Biochemist: The target is a gamma-glutamylcyclotransferase AIG2-like domain-containing protein from Pseudomonadota, or possibly one domain of it: MRIQYLFVYGSLKPGEKAHHYFDQIQGIWCDAYCFGNWIDDIDIGYPIISLDTNGEKIEGKLFHSNQLQNIIKEIDQYEGEEYKRVITKIHLNNGSSVKAFIYEKKR

The starting binder is a nanobody: EVQLVESGGGVVQPGGSLRLSCAASGFTFDEDLMYWYRQAAGIERELIAAIYLLDSNGYVDSVKGRFTISRDNSENTMYLQMNSLRAEDTGLYYCATGDWLLVEGDDTYWGQGTLVTVSS

Predicted starting complex, target first:
Amino acid sequence: MRIQYLFVYGSLKPGEKAHHYFDQIQGIWCDAYCFGNWIDDIDIGYPIISLDTNGEKIEGKLFHSNQLQNIIKEIDQYEGEEYKRVITKIHLNNGSSVKAFIYEKKR
Amino acid sequence: EVQLVESGGGVVQPGGSLRLSCAASGFTFDEDLMYWYRQAAGIERELIAAIYLLDSNGYVDSVKGRFTISRDNSENTMYLQMNSLRAEDTGLYYCATGDWLLVEGDDTYWGQGTLVTVSS
Repeated sequence: MRIQYLFVYGSLKPGEKAHHYFDQIQGIWCDAYCFGNWIDDIDIGYPIISLDTNGEKIEGKLFHSNQLQNIIKEIDQYEGEEYKRVITKIHLNNGSSVKAFIYEKKR
Repeated sequence: EVQLVESGGGVVQPGGSLRLSCAASGFTFDEDLMYWYRQAAGIERELIAAIYLLDSNGYVDSVKGRFTISRDNSENTMYLQMNSLRAEDTGLYYCATGDWLLVEGDDTYWGQGTLVTVSS
């Protein structure tokens, strides 16, 4: 099974510091959101969440590409030890939802 | 049981236009995700346009502003209007459908493709 969606809410977003990983492949970007809790972690220096269906609305961007596997290992290395990649339901602003990769706080 | 049939491909000069069609049977478009992919020689198939649920449309940057995806639920048909065609648009164009919540694979249905050639 190959997930074709990645939800990002921090430095990977268009216009942000780490967006260049997406330059290698083509895909479609949309506005999207999930539910979770922001984690205050000064050692990381950028935003991190823990998923929680009862949490607050976390706005971000959803990337859709059938070539996502070509870059996902590099993004895993970029996110490092503080994040784990999981699959979750991501909501589109038009009312739809998809299963997507997301990076959340490990533990 | 699900069938997708692409048509409308052909030979066209740079700057020209083509309209591709994707006729579906065995399901109804109005609740499924629909996609257009293309495959140039020696390159893996790439997503270029999508209709998401509730008629939200998306395009990759290389076709944005030139291509328009649409559907006609009464004809159970999806379209790709391609304007301002370029040589790099040459390839085999596929329509596809699948469950919004699943990845490409077991739940993705593919057509056979229609060839678009952009050359002088």

Numbering runs sequentially along each chain. How does this design sit?

Structural biologist: All the structures and binding outcomes here are computed, not measured. In the binder's CDR2, Y52 lies against target I28, C30 and H64, hydrogen bonding to the histidine, while L53 and L54 meet target N94. Y35 in CDR1 also touches target H64. The framework contacts the target around Q26 and N66, and CDR3 reaches its N-terminus and the strand bearing S96 and S97.

Biochemist: In the first round, do G58→Y and L101→D weaken binding?

Structural biologist: Yes, it is predicted to be weaker. Binder G58 grazes target I28, and L101 skims target S97, V98 and K99. The variant has no reliable pose, so added bulk and added charge are both only suspects. The start remains the working design.

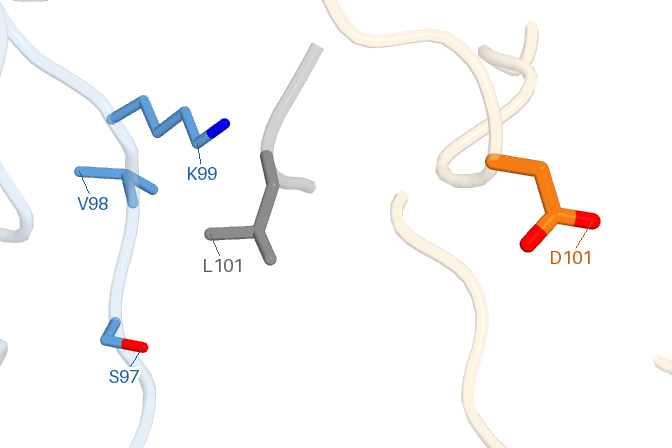
L101→D on the earlier pose, with the old side chain gray, the new one orange and target S97, V98 and K99 blue. The close-ups each come from a single predicted structure, whose polar contacts are dashed; a bond that most other predictions lack is treated as absent in the text.

Biochemist: What happens with G58→V and E104→P?

Structural biologist: Predicted binding deteriorates. Proline cannot reproduce the hydrogen bond from binder E104 to target Q4, and valine might crowd target I28, but there is no dependable structure to show either.

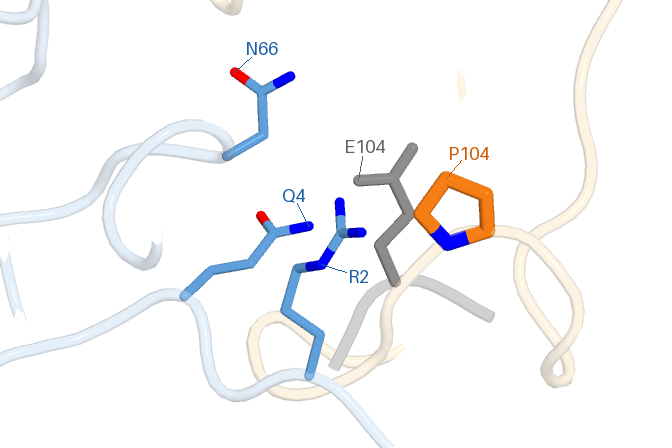
E104→P on the earlier pose, beside target R2, Q4 and N66.

Biochemist: Is Y52→V with E104→S a gain, a loss or neutral?

Structural biologist: A predicted loss, with no settled pose. Valine lacks the ring and hydroxyl that Y52 offers target H64, and serine may be too short to reach target Q4.

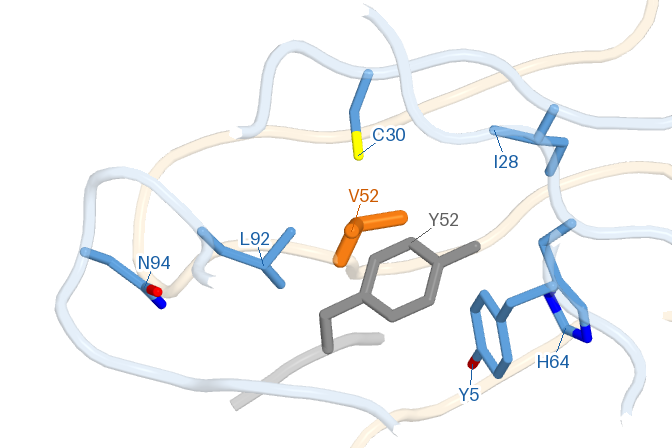
Y52→V among target I28, C30 and H64.

Biochemist: Do Y35→L and Y52→T make a stronger binder?

Structural biologist: No, a weaker one is predicted. Both tyrosines rest on target H64, so losing two rings may leave it poorly covered, though the new contacts are uncertain.

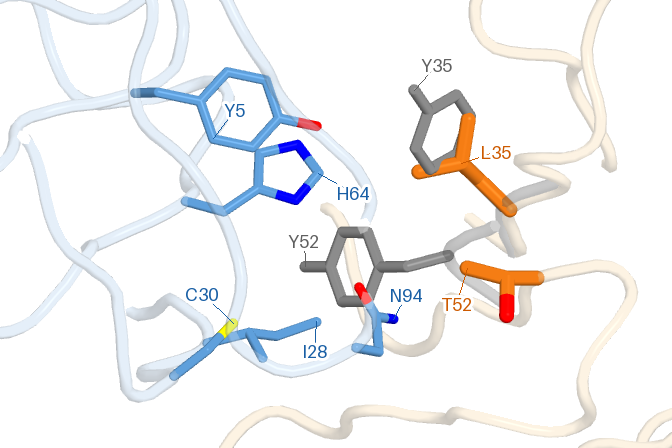
Y35→L and Y52→T on the earlier pose, near target Y5, I28 and H64.

Biochemist: Do Y52→Q and G58→V weaken it?

Structural biologist: Yes, computed binding falls, and the variant cannot be placed reliably. Glutamine can hydrogen bond but has no aromatic face for target I28, C30 and H64. Valine at binder position 58 may also contribute.

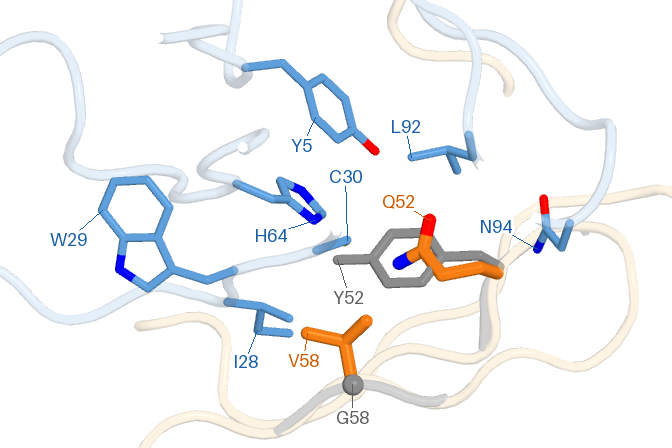
Y52→Q and G58→V on the earlier pose, near target I28, C30 and H64.

Biochemist: What comes of L53→V and L101→V?

Structural biologist: Binding is expected to stay about level. Binder position 53 trades a backbone hydrogen bond to target N94 and contact with S96 for packing against L92 and N94. Binder V101 settles against target K99, which the leucine only skims. Smaller hydrophobic residues seem tolerated, but neither is kept.

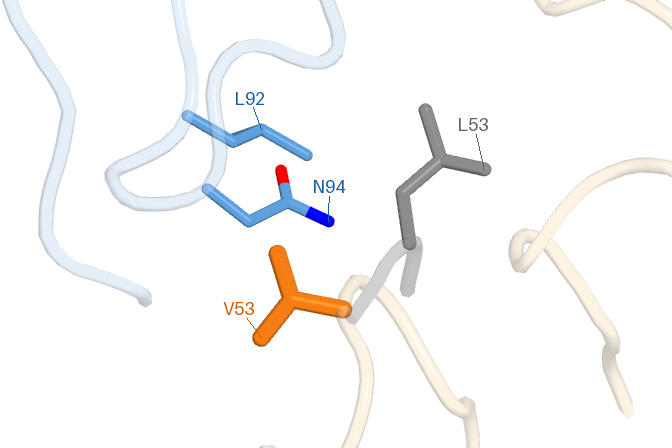
L53→V beside target L92 and N94, with the old binder laid onto the new pose.

Biochemist: How would you label Y52→S with S56→A?

Structural biologist: A predicted loss. Binder S56 only brushes target N94, whereas Y52 covers a patch that serine could hardly fill. That points toward position 52, though without a trustworthy pose it is an inference.

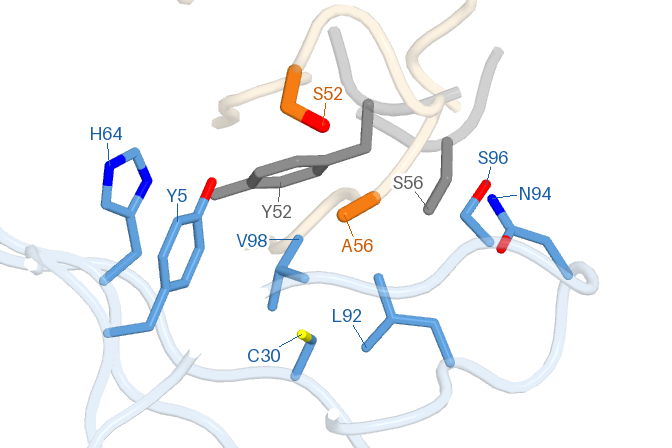
Y52→S and S56→A near target C30, H64 and N94.

Biochemist: Is Y52→W with S56→N any stronger?

Structural biologist: No, it is modelled as weaker, with its placement unresolved. Tryptophan is aromatic, but it is larger and lacks tyrosine's hydroxyl, so it may suit target H64 poorly. The asparagine's share is unknown.

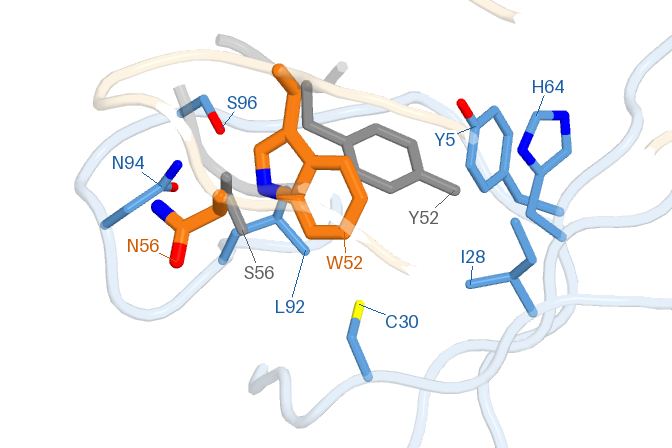
Y52→W and S56→N near target I28, H64 and N94.

Biochemist: Do L54→G and W100→Y weaken binding?

Structural biologist: No, it is predicted to be roughly unchanged. Binder position 54 lets go of target N94, and position 100 of target S96 and S97. Binder Y52 also loses packing on target C30 and H64, as does V103 on target I3. The contacts don't explain why this costs so little. Neither edit is kept.

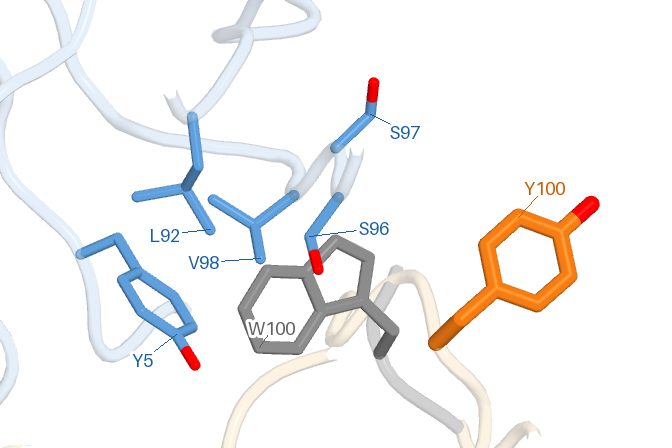
W100→Y beside target S96, S97 and V98.

Biochemist: What happens with L53→V and V103→D?

Structural biologist: Modelled binding stays about level. Binder V53 touches target N94 without the backbone hydrogen bond, and D103 gives up valine's packing against target M1, R2 and I3. A new hydrogen bond from binder Y35 to target Y5 may compensate. The working design is still the start.

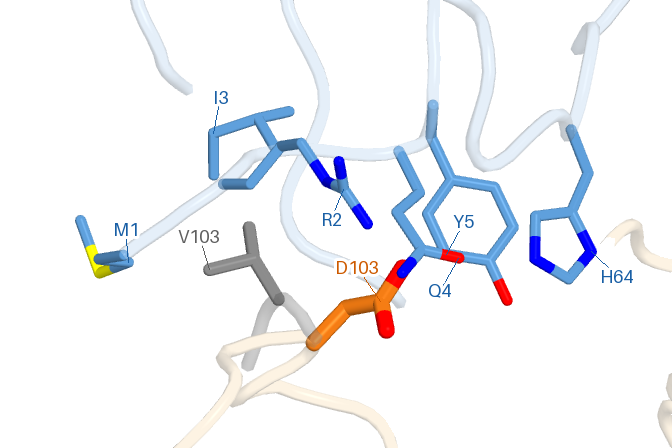
V103→D near target M1, R2, I3 and Y5.

Biochemist: Gain, loss or neutral for S56→L with G105→Y?

Structural biologist: A predicted gain, and both edits enter the working design. Leucine lies against target N94, which serine only brushes, and the backbone of binder R45 gains a hydrogen bond to target Q67. Binder Y105, like the glycine, finds no lasting partner. Leucine's larger surface is a plausible cause, but this round cannot separate the edits.

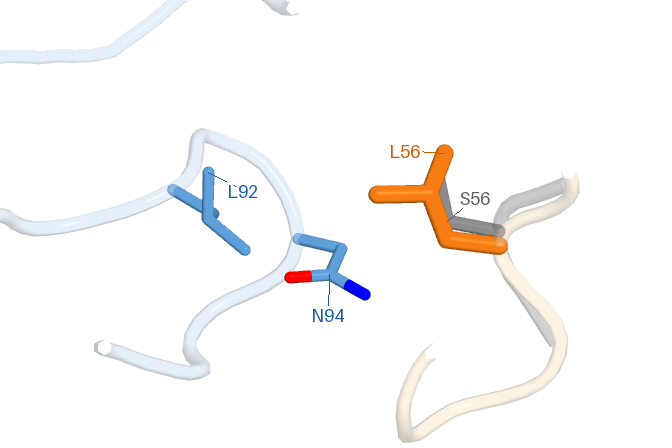
S56→L beside target L92 and N94.

Biochemist: Do A50→L and L54→V strengthen that design?

Structural biologist: No, predicted binding is far weaker, with no reliable pose. Binder A50 grazes target I28, and L54 rests on target N94 and G95. Since glycine at 54 is tolerated in an earlier pairing, I suspect crowding by leucine at 50, although a branched valine could bring its own problems.

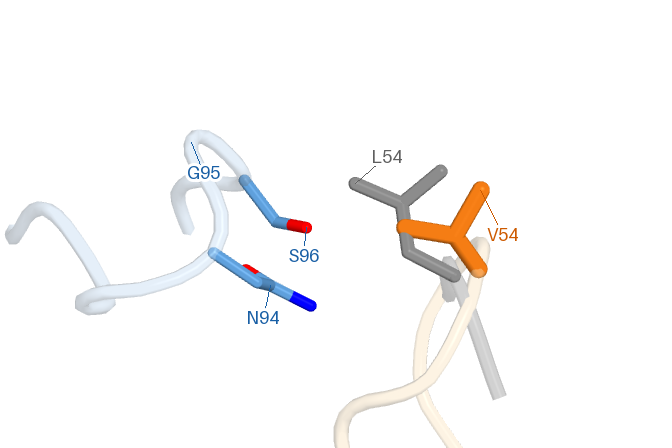
L54→V beside target N94, G95 and S96.

Biochemist: Do W100→Q and V103→D make it weaker?

Structural biologist: No, stronger in the prediction, and both are carried forward. Binder position 100 shifts from grazing target S97 to grazing Q4 and Y5, while 103 loses its packing on target I3 and K99. Binder L101 gains contact with target V98, and L56 leaves target N94. CDR3 may sit better along the strand, but the contacts give no clear explanation.

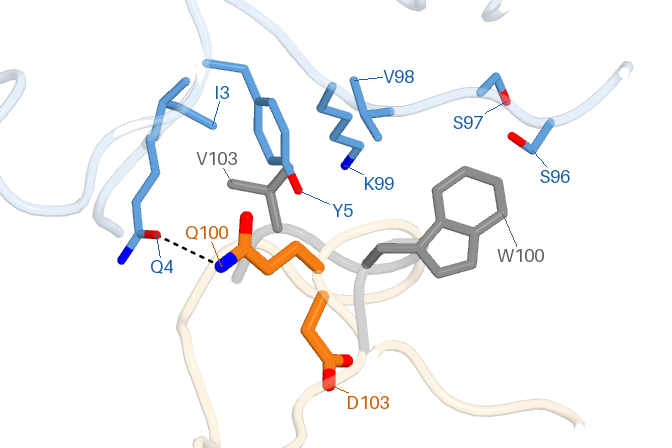
W100→Q and V103→D near target I3, Y5, S97 and K99.

Biochemist: What do D32→R and D99→E do?

Structural biologist: Binding is expected to stay about level, so neither is kept. Neither position holds the target before or after, which may be why even a charge reversal matters little. Binder L56 does regain target N94.

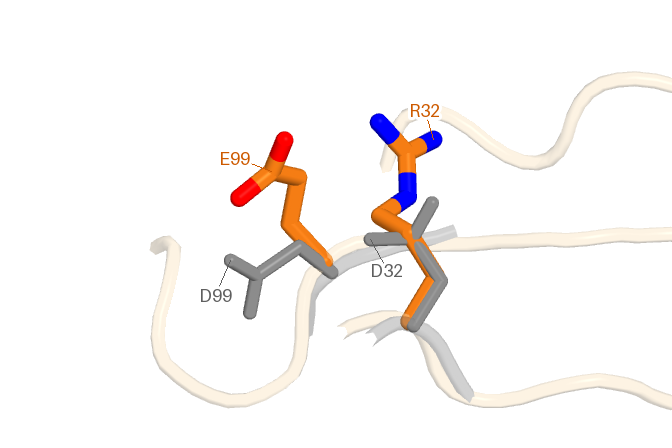
D32→R and D99→E, with no target residue close enough to draw.

Biochemist: How would you label Y35→T with Y59→M?

Structural biologist: A large predicted gain, and both join the working design. Binder position 35 gives up target H64, and 59 goes from skimming target G27 and I28 to skimming only I28. Meanwhile binder Y52 gains target L92, L54 takes over target S96 from L53, and L56 returns to target N94. The pair may let CDR2 seat more closely, though neither edit can be credited alone.

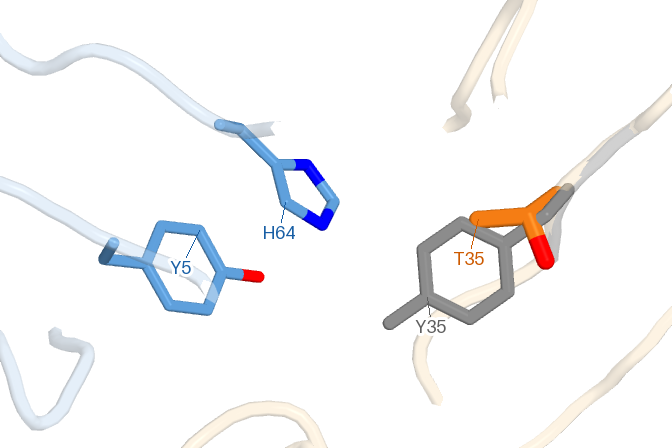
Y35→T beside target Y5 and H64.

Biochemist: Is Y52→P with L56→Y a stronger binder?

Structural biologist: No, it is computed to be far weaker. In the working design, Y52 nestles among target Y5, C30, H64 and L92, and L56 covers target L92 and N94. Proline removes the aromatic ring and hydroxyl and restricts the backbone, which could unseat CDR2, but no dependable pose emerges.

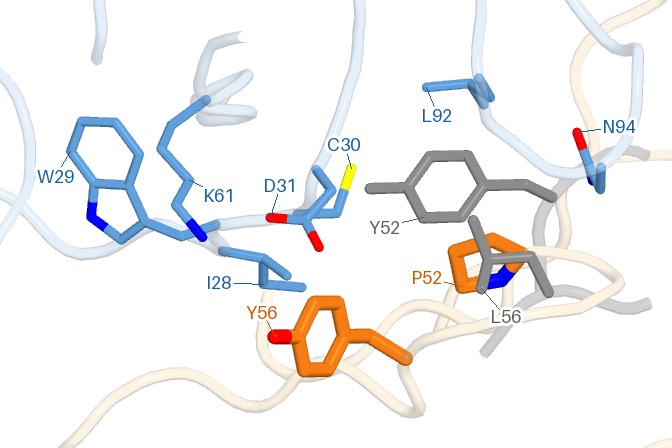
Y52→P and L56→Y near target C30, L92 and N94.

Biochemist: Do L101→D and E104→M weaken binding?

Structural biologist: Yes, the prediction is weaker. Binder L101 lies along target S97 and V98 and makes a backbone-to-backbone hydrogen bond with K99, and aspartate keeps none of this. Position 104 touches target M1 either way. The likelier cause is therefore a short, charged side chain where the strand seems to prefer a nonpolar one.

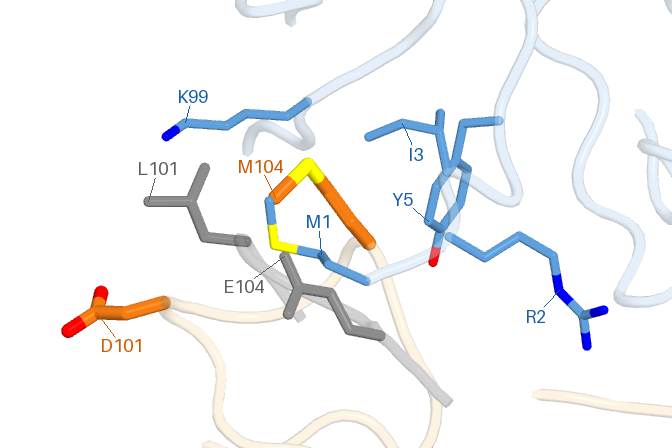
L101→D and E104→M near target M1 and K99, with the old binder laid onto the new pose.

Biochemist: What happens with Y52→W and L56→Y?

Structural biologist: Predicted binding deteriorates sharply. Tryptophan keeps only target L92, losing Y5, C30 and H64 along with the hydrogen bond. Binder Y56 trades target L92 for C30, keeps N94 and hydrogen bonds to the backbone of target D31. Framework E44 loses target Q67 and N70, and R45 loses its bond to target Q67. The two larger rings may shift the whole binder.

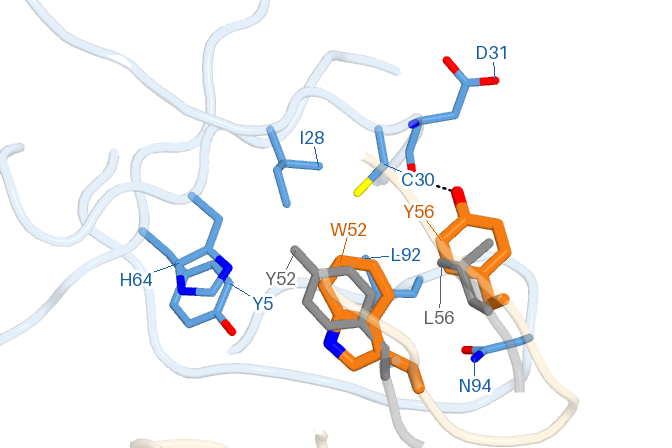
Y52→W and L56→Y among target C30, D31, H64 and L92.

Biochemist: Is G58→I with D103→T a gain, a loss or neutral?

Structural biologist: A large predicted loss, without a reliable pose. Binder D103 rests on target Y5 in the working design, and threonine may disturb that. Isoleucine may crowd target I28, which glycine just grazes. Every larger residue tried at 58 accompanies a loss, though always beside another edit.

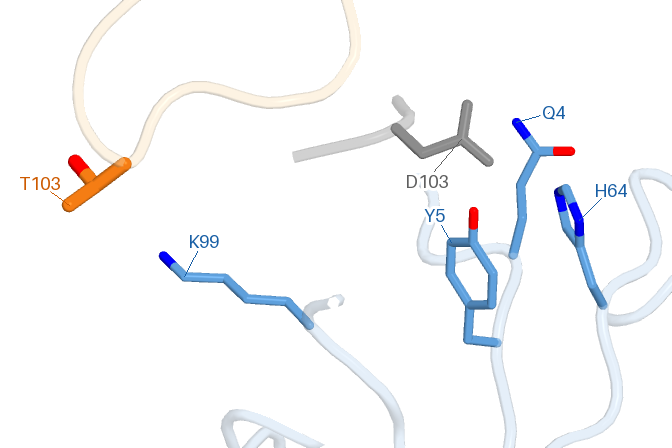
D103→T on the earlier pose, near target Q4, Y5 and K99.

Biochemist: Which design comes out best overall?

Structural biologist: The one carrying Y35→T, S56→L, Y59→M, W100→Q, V103→D and G105→Y. It has a confidently modelled interface and is predicted to bind far better than the start: EVQLVESGGGVVQPGGSLRLSCAASGFTFDEDLMTWYRQAAGIERELIAAIYLLDLNGMVDSVKGRFTISRDNSENTMYLQMNSLRAEDTGLYYCATGDQLLDEYDDTYWGQGTLVTVSS

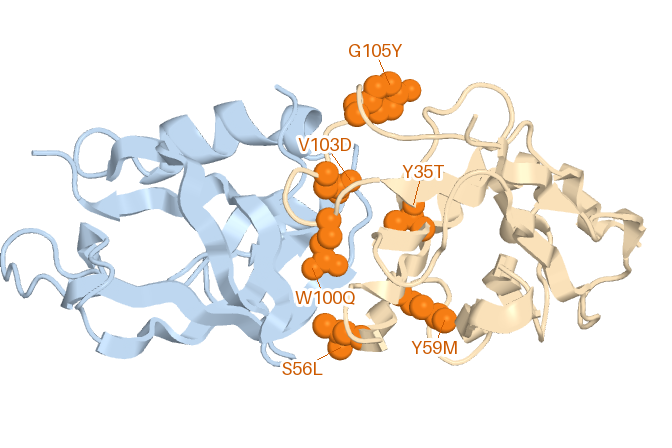
The final complex, with the target pale blue, the binder pale orange and side chains that differ from the start as orange spheres.

Biochemist: So what does this target want from a binder?

Structural biologist: The predictions favor tyrosine at binder position 52, packed among target Y5, C30, H64 and L92 and hydrogen bonded to H64. Leucine at 56 covers target L92 and N94, while 53 and 54 seem more forgiving. In CDR3, they favor a nonpolar residue at 101 along target S97 to K99, beside a glutamine at 100 that hydrogen bonds to target S96 and the S97 backbone. Binder D103, E104 and Y105 rest on target Y5, M1 and R2, respectively.

The framework carries part of the interface too. Its E44 forms a salt bridge with target R2, the R45 backbone bonds to target N66 and Q67, and L47 covers target I28 and H64. Threonine at 35 and methionine at 59 are favored together despite little direct contact.

The predictions argue against replacing Y52, even with tryptophan, adding bulk at 50 or 58, putting tyrosine at 56, or putting aspartate at 101. Because the edits all come in pairs, each single-position preference remains an inference.